The starting design was a nanobody modelled against fungal FK506-binding protein 1B, with its CDR3 loop reaching into the target's aromatic pocket and CDR1 and CDR2 resting along the rim.

Target sequence: MGLEKQTLRMGNGKDHPQPGDPVELNYTGYLYDESNPDHHKGKEFDSSKRRGPLKATIGAGDVIRGWDEGVRQMSLGEKAILTMSGEYAYGEKGFPGLIPPNASLVFEVELLKIKDHGLD

Starting nanobody: EVQLLESGGGEVQPGGSLRLSCAASGSSISTDYMSWYRQAPGKQREWVSTILDSGSTNYAESVKGRFTISRDNAKNTLYLQMSSLRAEDTAVYYCARYPGGSRRKLDDLEYWGQGTLVTVKP

A model of the two together, with the target as the first chain:
């Protein structure tokens, strides 16, 4: 499995985050469920809904590897599904109380802003 | 800068109770995932309990039914109510916070407190 991206809504096709770029994202994260036809979305474990858009630096180790590599493949305004194996997520440790060891994850991610560039 | 300060530890008889507090300074903990960990002498640090930003709670099997995690967002404080204490619960207890958003691997826990010692007499 590794890391896979499936575009749900195209971005501008031009502006991609570079390592070190601050970005703003909306997201919802799910445990991977092979049996679910809706992009294998299992139990939701996290989302930006209560906190508002996530601000992070891409390519800097601020976030899990699957995001550092996957969001860099997105262009401004894109909404995508990032599906990743545990190596790209929380690995053997998982996240106690939330994500089992070696769990694969599915994220729905929307790239809202790169540096000072936004959709508005 | 974020600081976490644990308190409420002490010496207690088997079967006794204690309430630990973790006072957070800096930003609000209301949207964070907050956890308690503990480390007994000569052992690795182990997870005890987590409370999610939604208020949902999870517990290690060894403490389920005896410990209750909670928080007071107005006081920016995390709690661990411990009851039915056993000698095996003796440890230094630490709180930790995670801001969510697929941030930070677990071993990147720069948001640890300094710990509070709980001793359950044999």
């Amino acid at each position: 499995m590794g890391l896979e991206k499936q575009t749900l809504r195209m971005g501008n096709g031009k502006d991609h985050p570079q390592p070190g770029d601050p970005v703003e994202l909306n997201y919802t994260g799910y445990l991977y469920d092979e049996s679910n036809p809706d992009h294998h979305k299992g139990k939701e474990f996290d989302s930006s809904k209560r906190r508002g858009p996530l601000k992070a630096t891409i390519g800097a180790g601020d976030v899990i590897r699957g995001w550092d590599e996957g969001v860099r493949q997105m262009s401004l305004g894109e909404k995508a599904i990032l599906t990743m194996s545990g190596e790209y997520a929380y690995g053997e440790k998982g996240f106690p109380g939330l994500i089992p060891p070696n769990a694969s994850l599915v994220f729905e991610v929307e790239l809202l802003k790169i540096k000072d560039h936004g959709l508005d | 800068e974020v600081q976490l300060l644990e308190s409420g530890g002490g010496e207690v008889q088997p079967g006794g109770s204690l309430r630990l507090s973790c006072a957070a300074s800096g930003s609000s903990i209301s949207t964070d995932y907050m956890s308690w960990y503990r480390q007994a002498p000569g052992k690795q640090r182990e997870w005890v309990s987590t409370i999610l930003d939604s208020g949902s709670t999870n517990y290690a099997e060894s403490v389920k039914g005896r410990f209750t995690i909670s928080r007071d967002n107005a006081k920016n404080t995390l709690y661990l109510q411990m009851s039915s204490l056993r000698a095996e619960d003796t440890a230094v207890y630490y709180c930790a916070r995670y801001p969510g958003g697929s941030r930070r691997k677990l071993d990147d826990l720069e948001y640890w407190g300094q710990g509070t010692l709980v001793t359950v007499k044999p």

All structures and binding outcomes described here were computed, and none was measured. Residues are numbered sequentially along each chain, not by an antibody scheme.

In CDR3, Ser102 lay against target Ile64, Trp67 and Phe107. The binder's Tyr33, Trp47, Thr50, Leu52, Asn58 and Tyr98 gathered around the target loop running from Phe95 to Leu98, while its Asp53 formed salt bridges with target Arg50 and Arg51.

The first candidate, Ser102Gly, removed that serine side chain from the pocket. It ranked level with the start, which remained the reference, meaning the best design so far. Glycine lost the packing but kept a backbone hydrogen bond to target Ile64, suggesting that the serine side chain had contributed little.

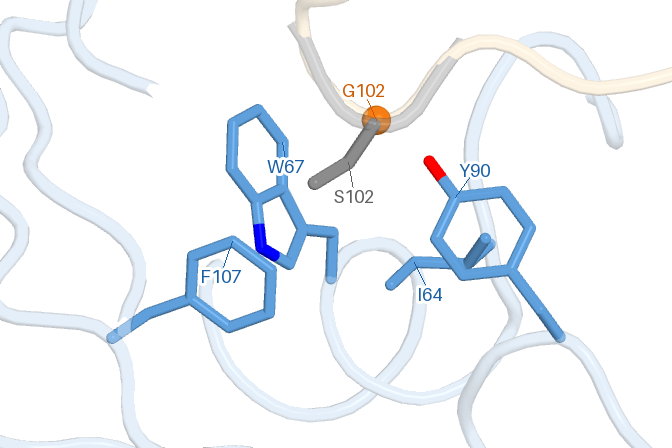
Ser102Gly, with the old side chain in gray, the new residue in orange, and target Ile64, Trp67, Tyr90 and Phe107 in blue. Dashes in these pictures mark polar contacts in a single prediction; only those that persist from model to model count as bonds in the text.

Gly100Phe put a ring on a CDR3 glycine that only grazed target Tyr27, Asp46 and Arg51. The calculation had no real preference, and the reference stood. Phenylalanine brushed the same residues just as lightly, so the bulk seemed to be tolerated without being used.

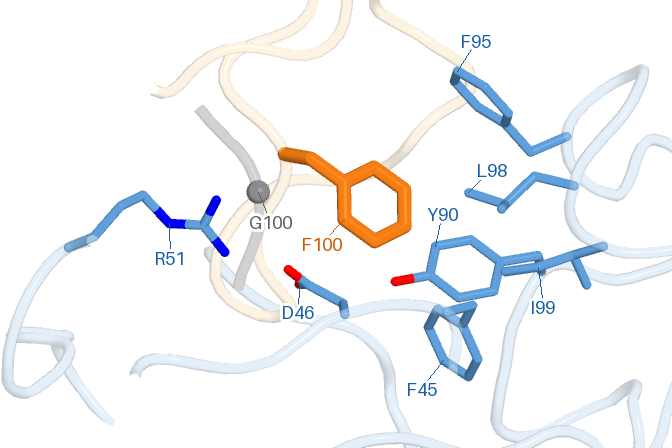
Gly100Phe, with target residues including Phe45, Asp46, Arg51 and Phe95.

The next candidate combined Ser102Leu, at the pocket, with Glu110Tyr, at a CDR3 position that had no stable target contact. It ranked higher and became the reference. Leu102 gave up the serine's contacts to lie against target Phe45 and Phe95, and Tyr110 just reached Phe95. Added nonpolar surface plausibly suited these rings, although the gain could not be assigned to either mutation.

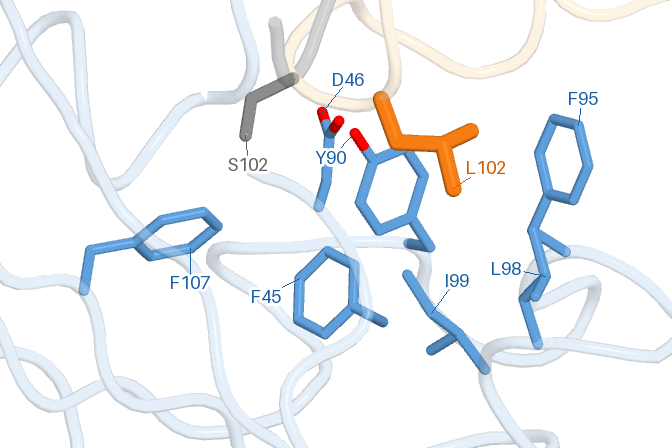
Ser102Leu among target residues including Phe45, Tyr90, Phe95 and Phe107.

Tyr33Ala and Arg104Lys were then made together. Tyr33, in CDR1, had hydrogen-bonded to target Asp46 and packed against it, Phe95 and Leu98; Arg104, in CDR3, had a salt bridge to target Asp62 and a backbone hydrogen bond to Tyr90. The pair was disfavored by the calculation. Alanine retained only Phe95, and lysine touched Asp62 without either polar interaction, so either loss could have been responsible.

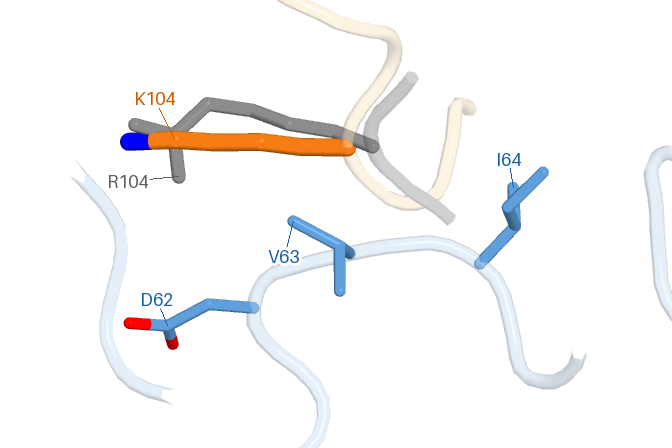
Arg104Lys beside target Asp62, Val63 and Ile64.

Lys105Thr altered a CDR3 residue that scarcely met target Gly61. This candidate was about equal by the score and was not kept. Threonine made only a glancing contact with target Tyr90, consistent with a peripheral position.

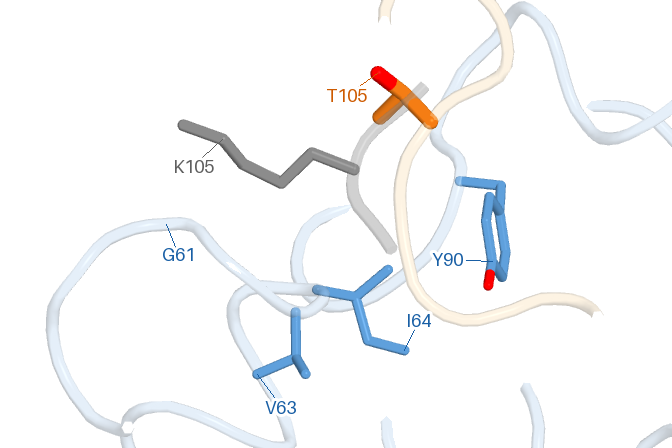
Lys105Thr near target Gly61, Val63, Ile64 and Tyr90.

Gly101Asn was paired with Asp107Tyr, both in CDR3. The glycine had sat loosely by target Tyr27, Asp46 and Arg51, and the aspartate had formed a salt bridge with target Lys93. The candidate ranked lower. Asn101 found no firm partner, while Tyr107 traded the salt bridge for packing against target Phe95. The lost charge pair or the lost glycine flexibility may have outweighed new hydrogen bonds from binder Thr31 and Asn58.

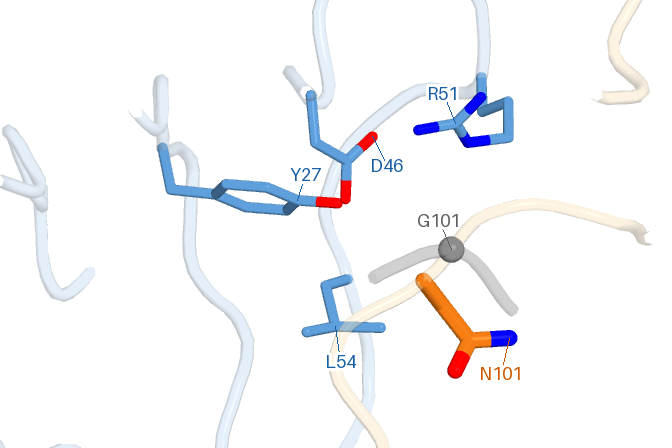
Gly101Asn with target Tyr27, Asp46, Arg51 and Leu54.

Tyr33Phe with Leu102Lys changed both the tyrosine bonded to target Asp46 and the leucine resting on target Phe45 and Phe95. The result was inferior by the score. Phe33 preserved the packing without the hydrogen bond, Lys102 merely skimmed target Leu54, and binder Arg103 lost its backbone bond to target Tyr90. A charge is probably unwelcome among aromatic rings, but the missing hydroxyl could also have mattered.

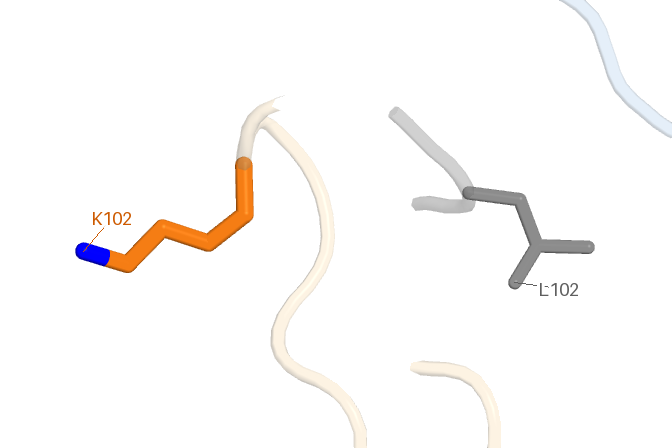
Leu102Lys, with the old binder superimposed on the new pose and no target residue near enough to be drawn.

Arg104Ser shortened the side chain that had paired with target Asp62. It was strongly favored by the calculation and became the reference, carrying Leu102 and Tyr110 with it. Ser104 hydrogen-bonded to the backbone of target Gly61 and Asp62, added a main-chain bond with Asp62, and packed against Val63. Binder Leu102 also gained packing against target Tyr27 and Trp67, plus a backbone hydrogen bond to Tyr27. A small polar residue apparently let CDR3 draw close to this target loop and seat the leucine more fully.

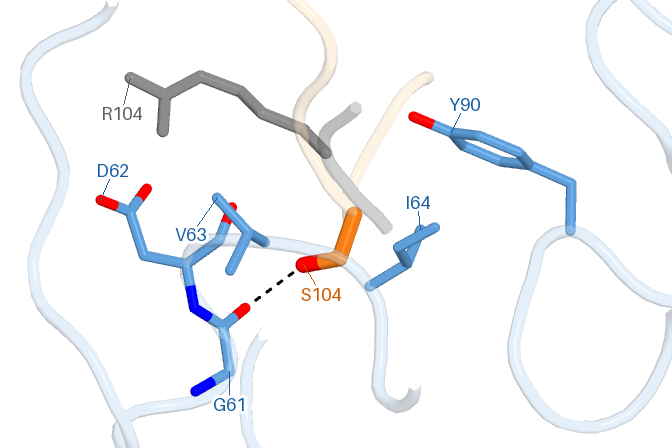
Arg104Ser alongside target Gly61, Asp62, Val63, Ile64 and Tyr90.

Tyr33Phe and Leu102Lys were tried again on this background, where Tyr33 still bonded to target Asp46 and Leu102 touched target Tyr27, Phe45, Trp67, Phe95 and Phe107. The pair ranked far lower. Phe33 again lacked the hydrogen bond, Lys102 had no lasting contact, and binder Arg103 switched its salt bridge from target Asp62 to Asp46. The steeper fall may reflect how much more packing the leucine now had to lose.

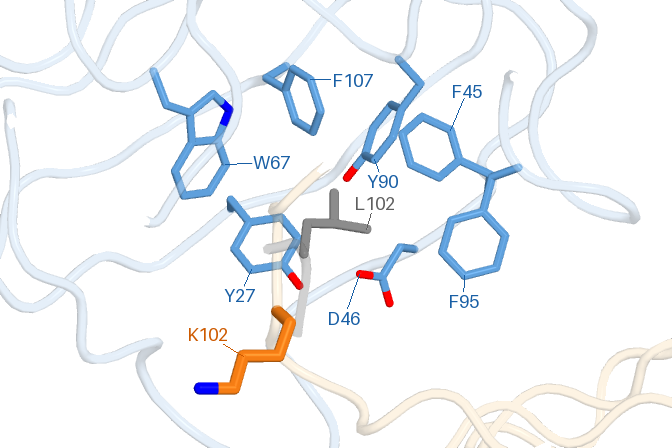
Leu102Lys with target residues including Tyr27, Phe45, Trp67, Phe95 and Phe107.

In CDR2, Thr50Ser took a methyl group from a residue lying against target Gly97. The candidate was markedly inferior by the score. Serine hardly reached target Pro96 and Gly97, and binder Leu102 lost its hold on target Tyr27 and Phe95 while gaining a backbone bond to Ile64. The methyl may have helped set the angle of the whole nanobody.

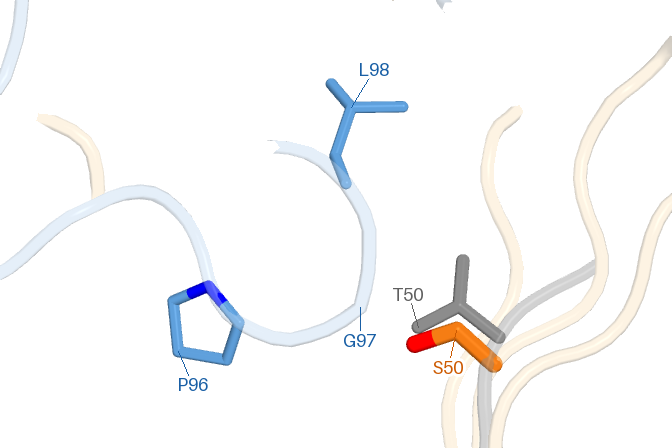
Thr50Ser next to target Pro96, Gly97 and Leu98.

Gly101Val came with Ser104Asn, replacing a glycine in light contact with target Tyr27, Arg51 and Leu54 and the serine bonded to target Gly61 and Asp62. The calculation strongly disfavored the combination. Asn104 kept most of the serine's interactions, Val101 made only faint contacts, and binder Leu102 came away from target Phe45 and Phe95. A branched neighbor may have displaced the leucine, though the asparagine could not be excluded as a cause.

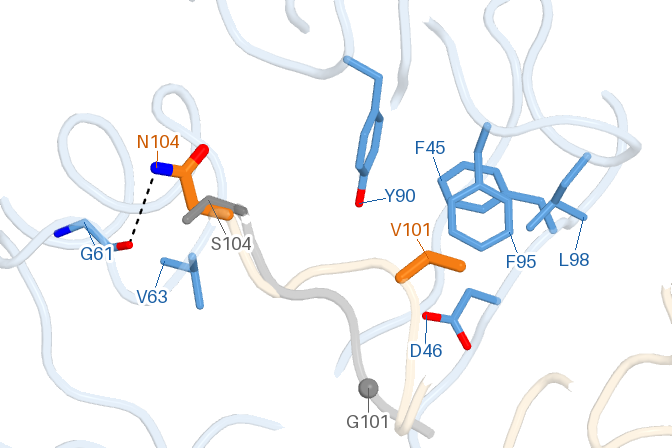
Ser104Asn and Gly101Val, with target residues including Asp46, Gly61, Val63 and Tyr90.

Ser54Thr added a methyl group to a CDR2 residue at the fringe of target Arg50. It ranked far below the reference. Thr54 had no consistent partner, and contacts were lost between binder Thr50 and target Gly97 and between binder Leu102 and target Tyr27. The local contacts did not explain so large an effect.

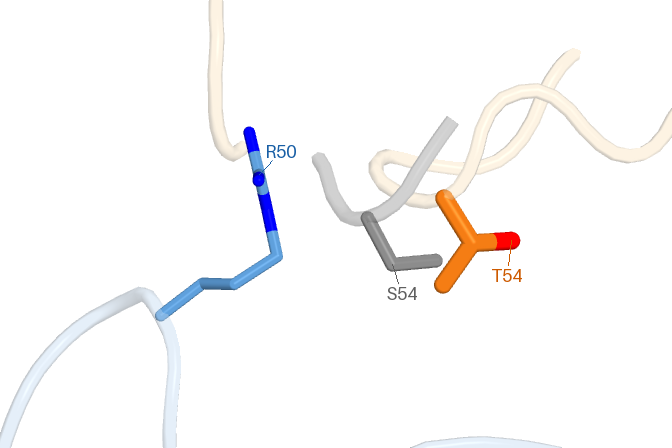
Ser54Thr near target Arg50.

Tyr110Thr removed a ring that lightly touched target Phe95 and Pro96. By the score, this candidate was far inferior. Threonine made no steady contact, and binder Thr50 and Asn58 each lost an interaction with target Gly97. The tyrosine may have supported the fit around this loop indirectly, since its own contacts were slight.

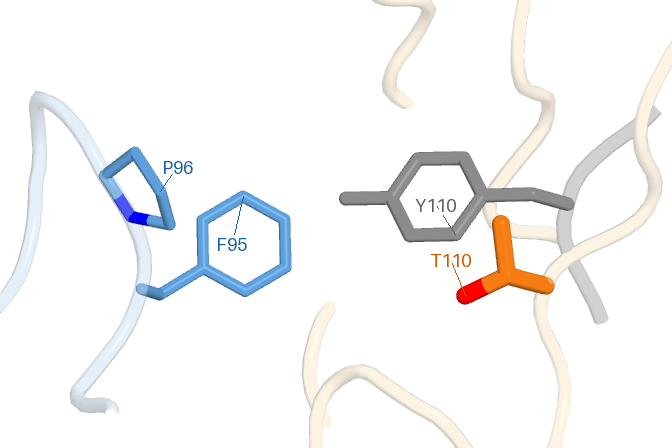
Tyr110Thr beside target Phe95 and Pro96.

Ser54Arg and Tyr98Val changed the serine near target Arg50 and a CDR3 tyrosine packed against target Phe95. Together they were heavily disfavored. Arg54 found no stable partner, and although Val98 still touched Phe95, binder Thr50 and Asn58 no longer packed against target Gly97. Either mutation might have loosened that side of the interface.

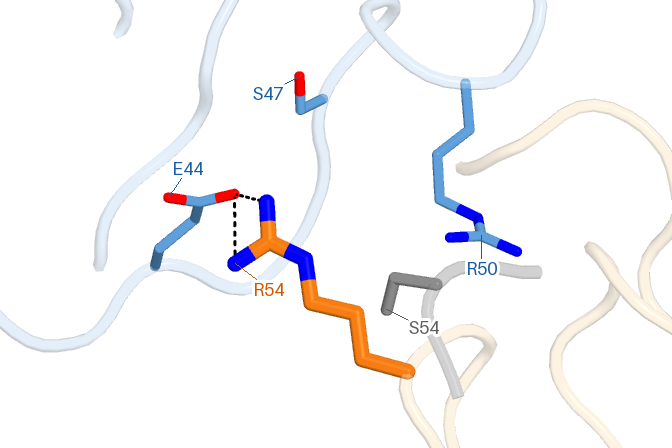
Ser54Arg with target Glu44, Ser47 and Arg50.

Tyr98Asp, made alone, put a carboxylate in place of the ring against target Phe95. It ranked much lower. The complex could not be modelled reliably, so there were no new contacts to interpret, but a charge would be expected to suit that nonpolar surface poorly.

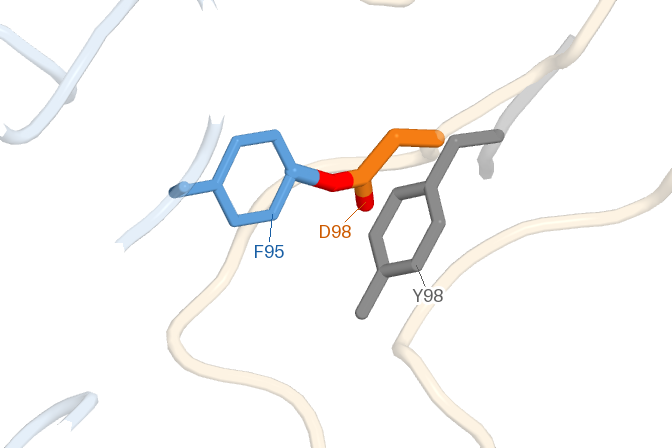
Tyr98Asp and target Phe95.

Ser104Ile exchanged the serine bonded to the backbone of target Gly61 and Asp62 for a branched hydrocarbon. The calculation disfavored it by a wide margin. Isoleucine made none of those hydrogen bonds and only brushed target Gly61, Asp62, Ile64 and Tyr90. This supported the idea that the site suited a compact polar residue.

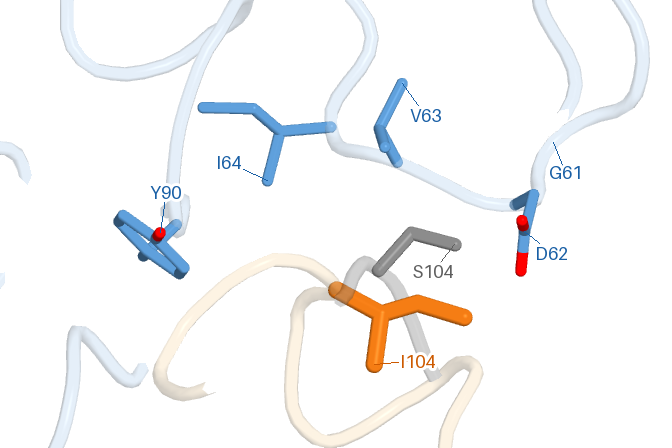
Ser104Ile with target Gly61, Asp62, Val63, Ile64 and Tyr90.

Gly101Phe placed a ring where glycine had made slight contact with target Tyr27, Arg51 and Leu54. It was greatly inferior by the score. Phe101 did pack against Tyr27 and Leu54, but binder Leu102 lost its backbone bond to target Tyr27, and binder Thr50 its packing against target Gly97. The new contacts seemed to come at the expense of the overall seating.

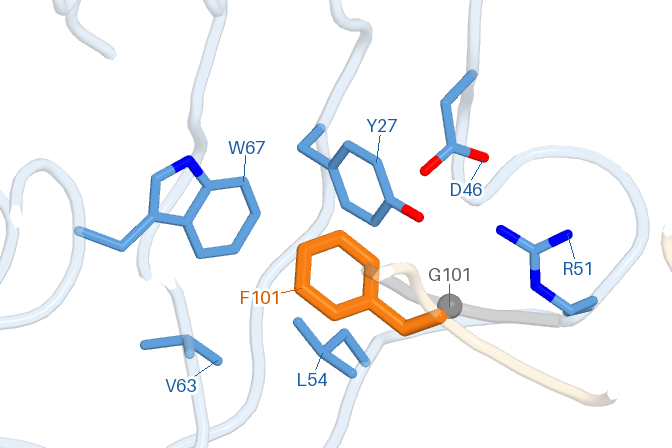
Gly101Phe among target residues including Tyr27, Leu54, Val63 and Trp67.

The best design overall was therefore the reference carrying Ser102Leu, Arg104Ser and Glu110Tyr. It ranked far higher than the start, and its interface was predicted with confidence.

Final nanobody: EVQLLESGGGEVQPGGSLRLSCAASGSSISTDYMSWYRQAPGKQREWVSTILDSGSTNYAESVKGRFTISRDNAKNTLYLQMSSLRAEDTAVYYCARYPGGLRSKLDDLYYWGQGTLVTVKP

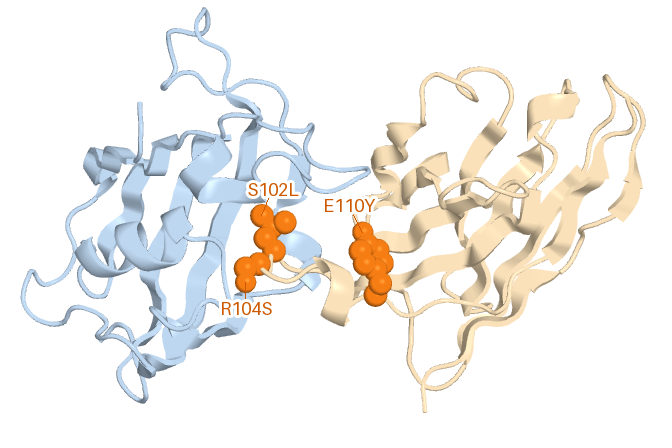
The final complex, with the target in pale blue, the binder in pale orange and side chains that differ from the start as orange spheres.

Against this target, the predictions favored a CDR3 with leucine at position 102 in the aromatic pocket and a small hydrogen-bonding serine at 104 against the backbone of target Gly61 and Asp62. Serine at 104 was the only gain traced to a single mutation. Glycine was preferred at 101, where every candidate with a side chain ranked lower, although only phenylalanine was tested alone. Around the target's Phe95 to Leu98 loop, the favored binder kept Thr50 and tyrosines at 33, 98 and 110, with Tyr33 also bonding to target Asp46. Its Trp47, Leu52 and Asn58 lined the same loop but were never varied.

Binder positions 100 and 105 each tolerated the one substitution tried. The predictions argued against charge at 98 and probably 102, bulk at 101 or 104, trimming Thr50 or Tyr110, and replacing Ser54. Added contacts did not rescue candidates that disturbed the seating of binder Leu102 in the pocket or the fit around target Gly97.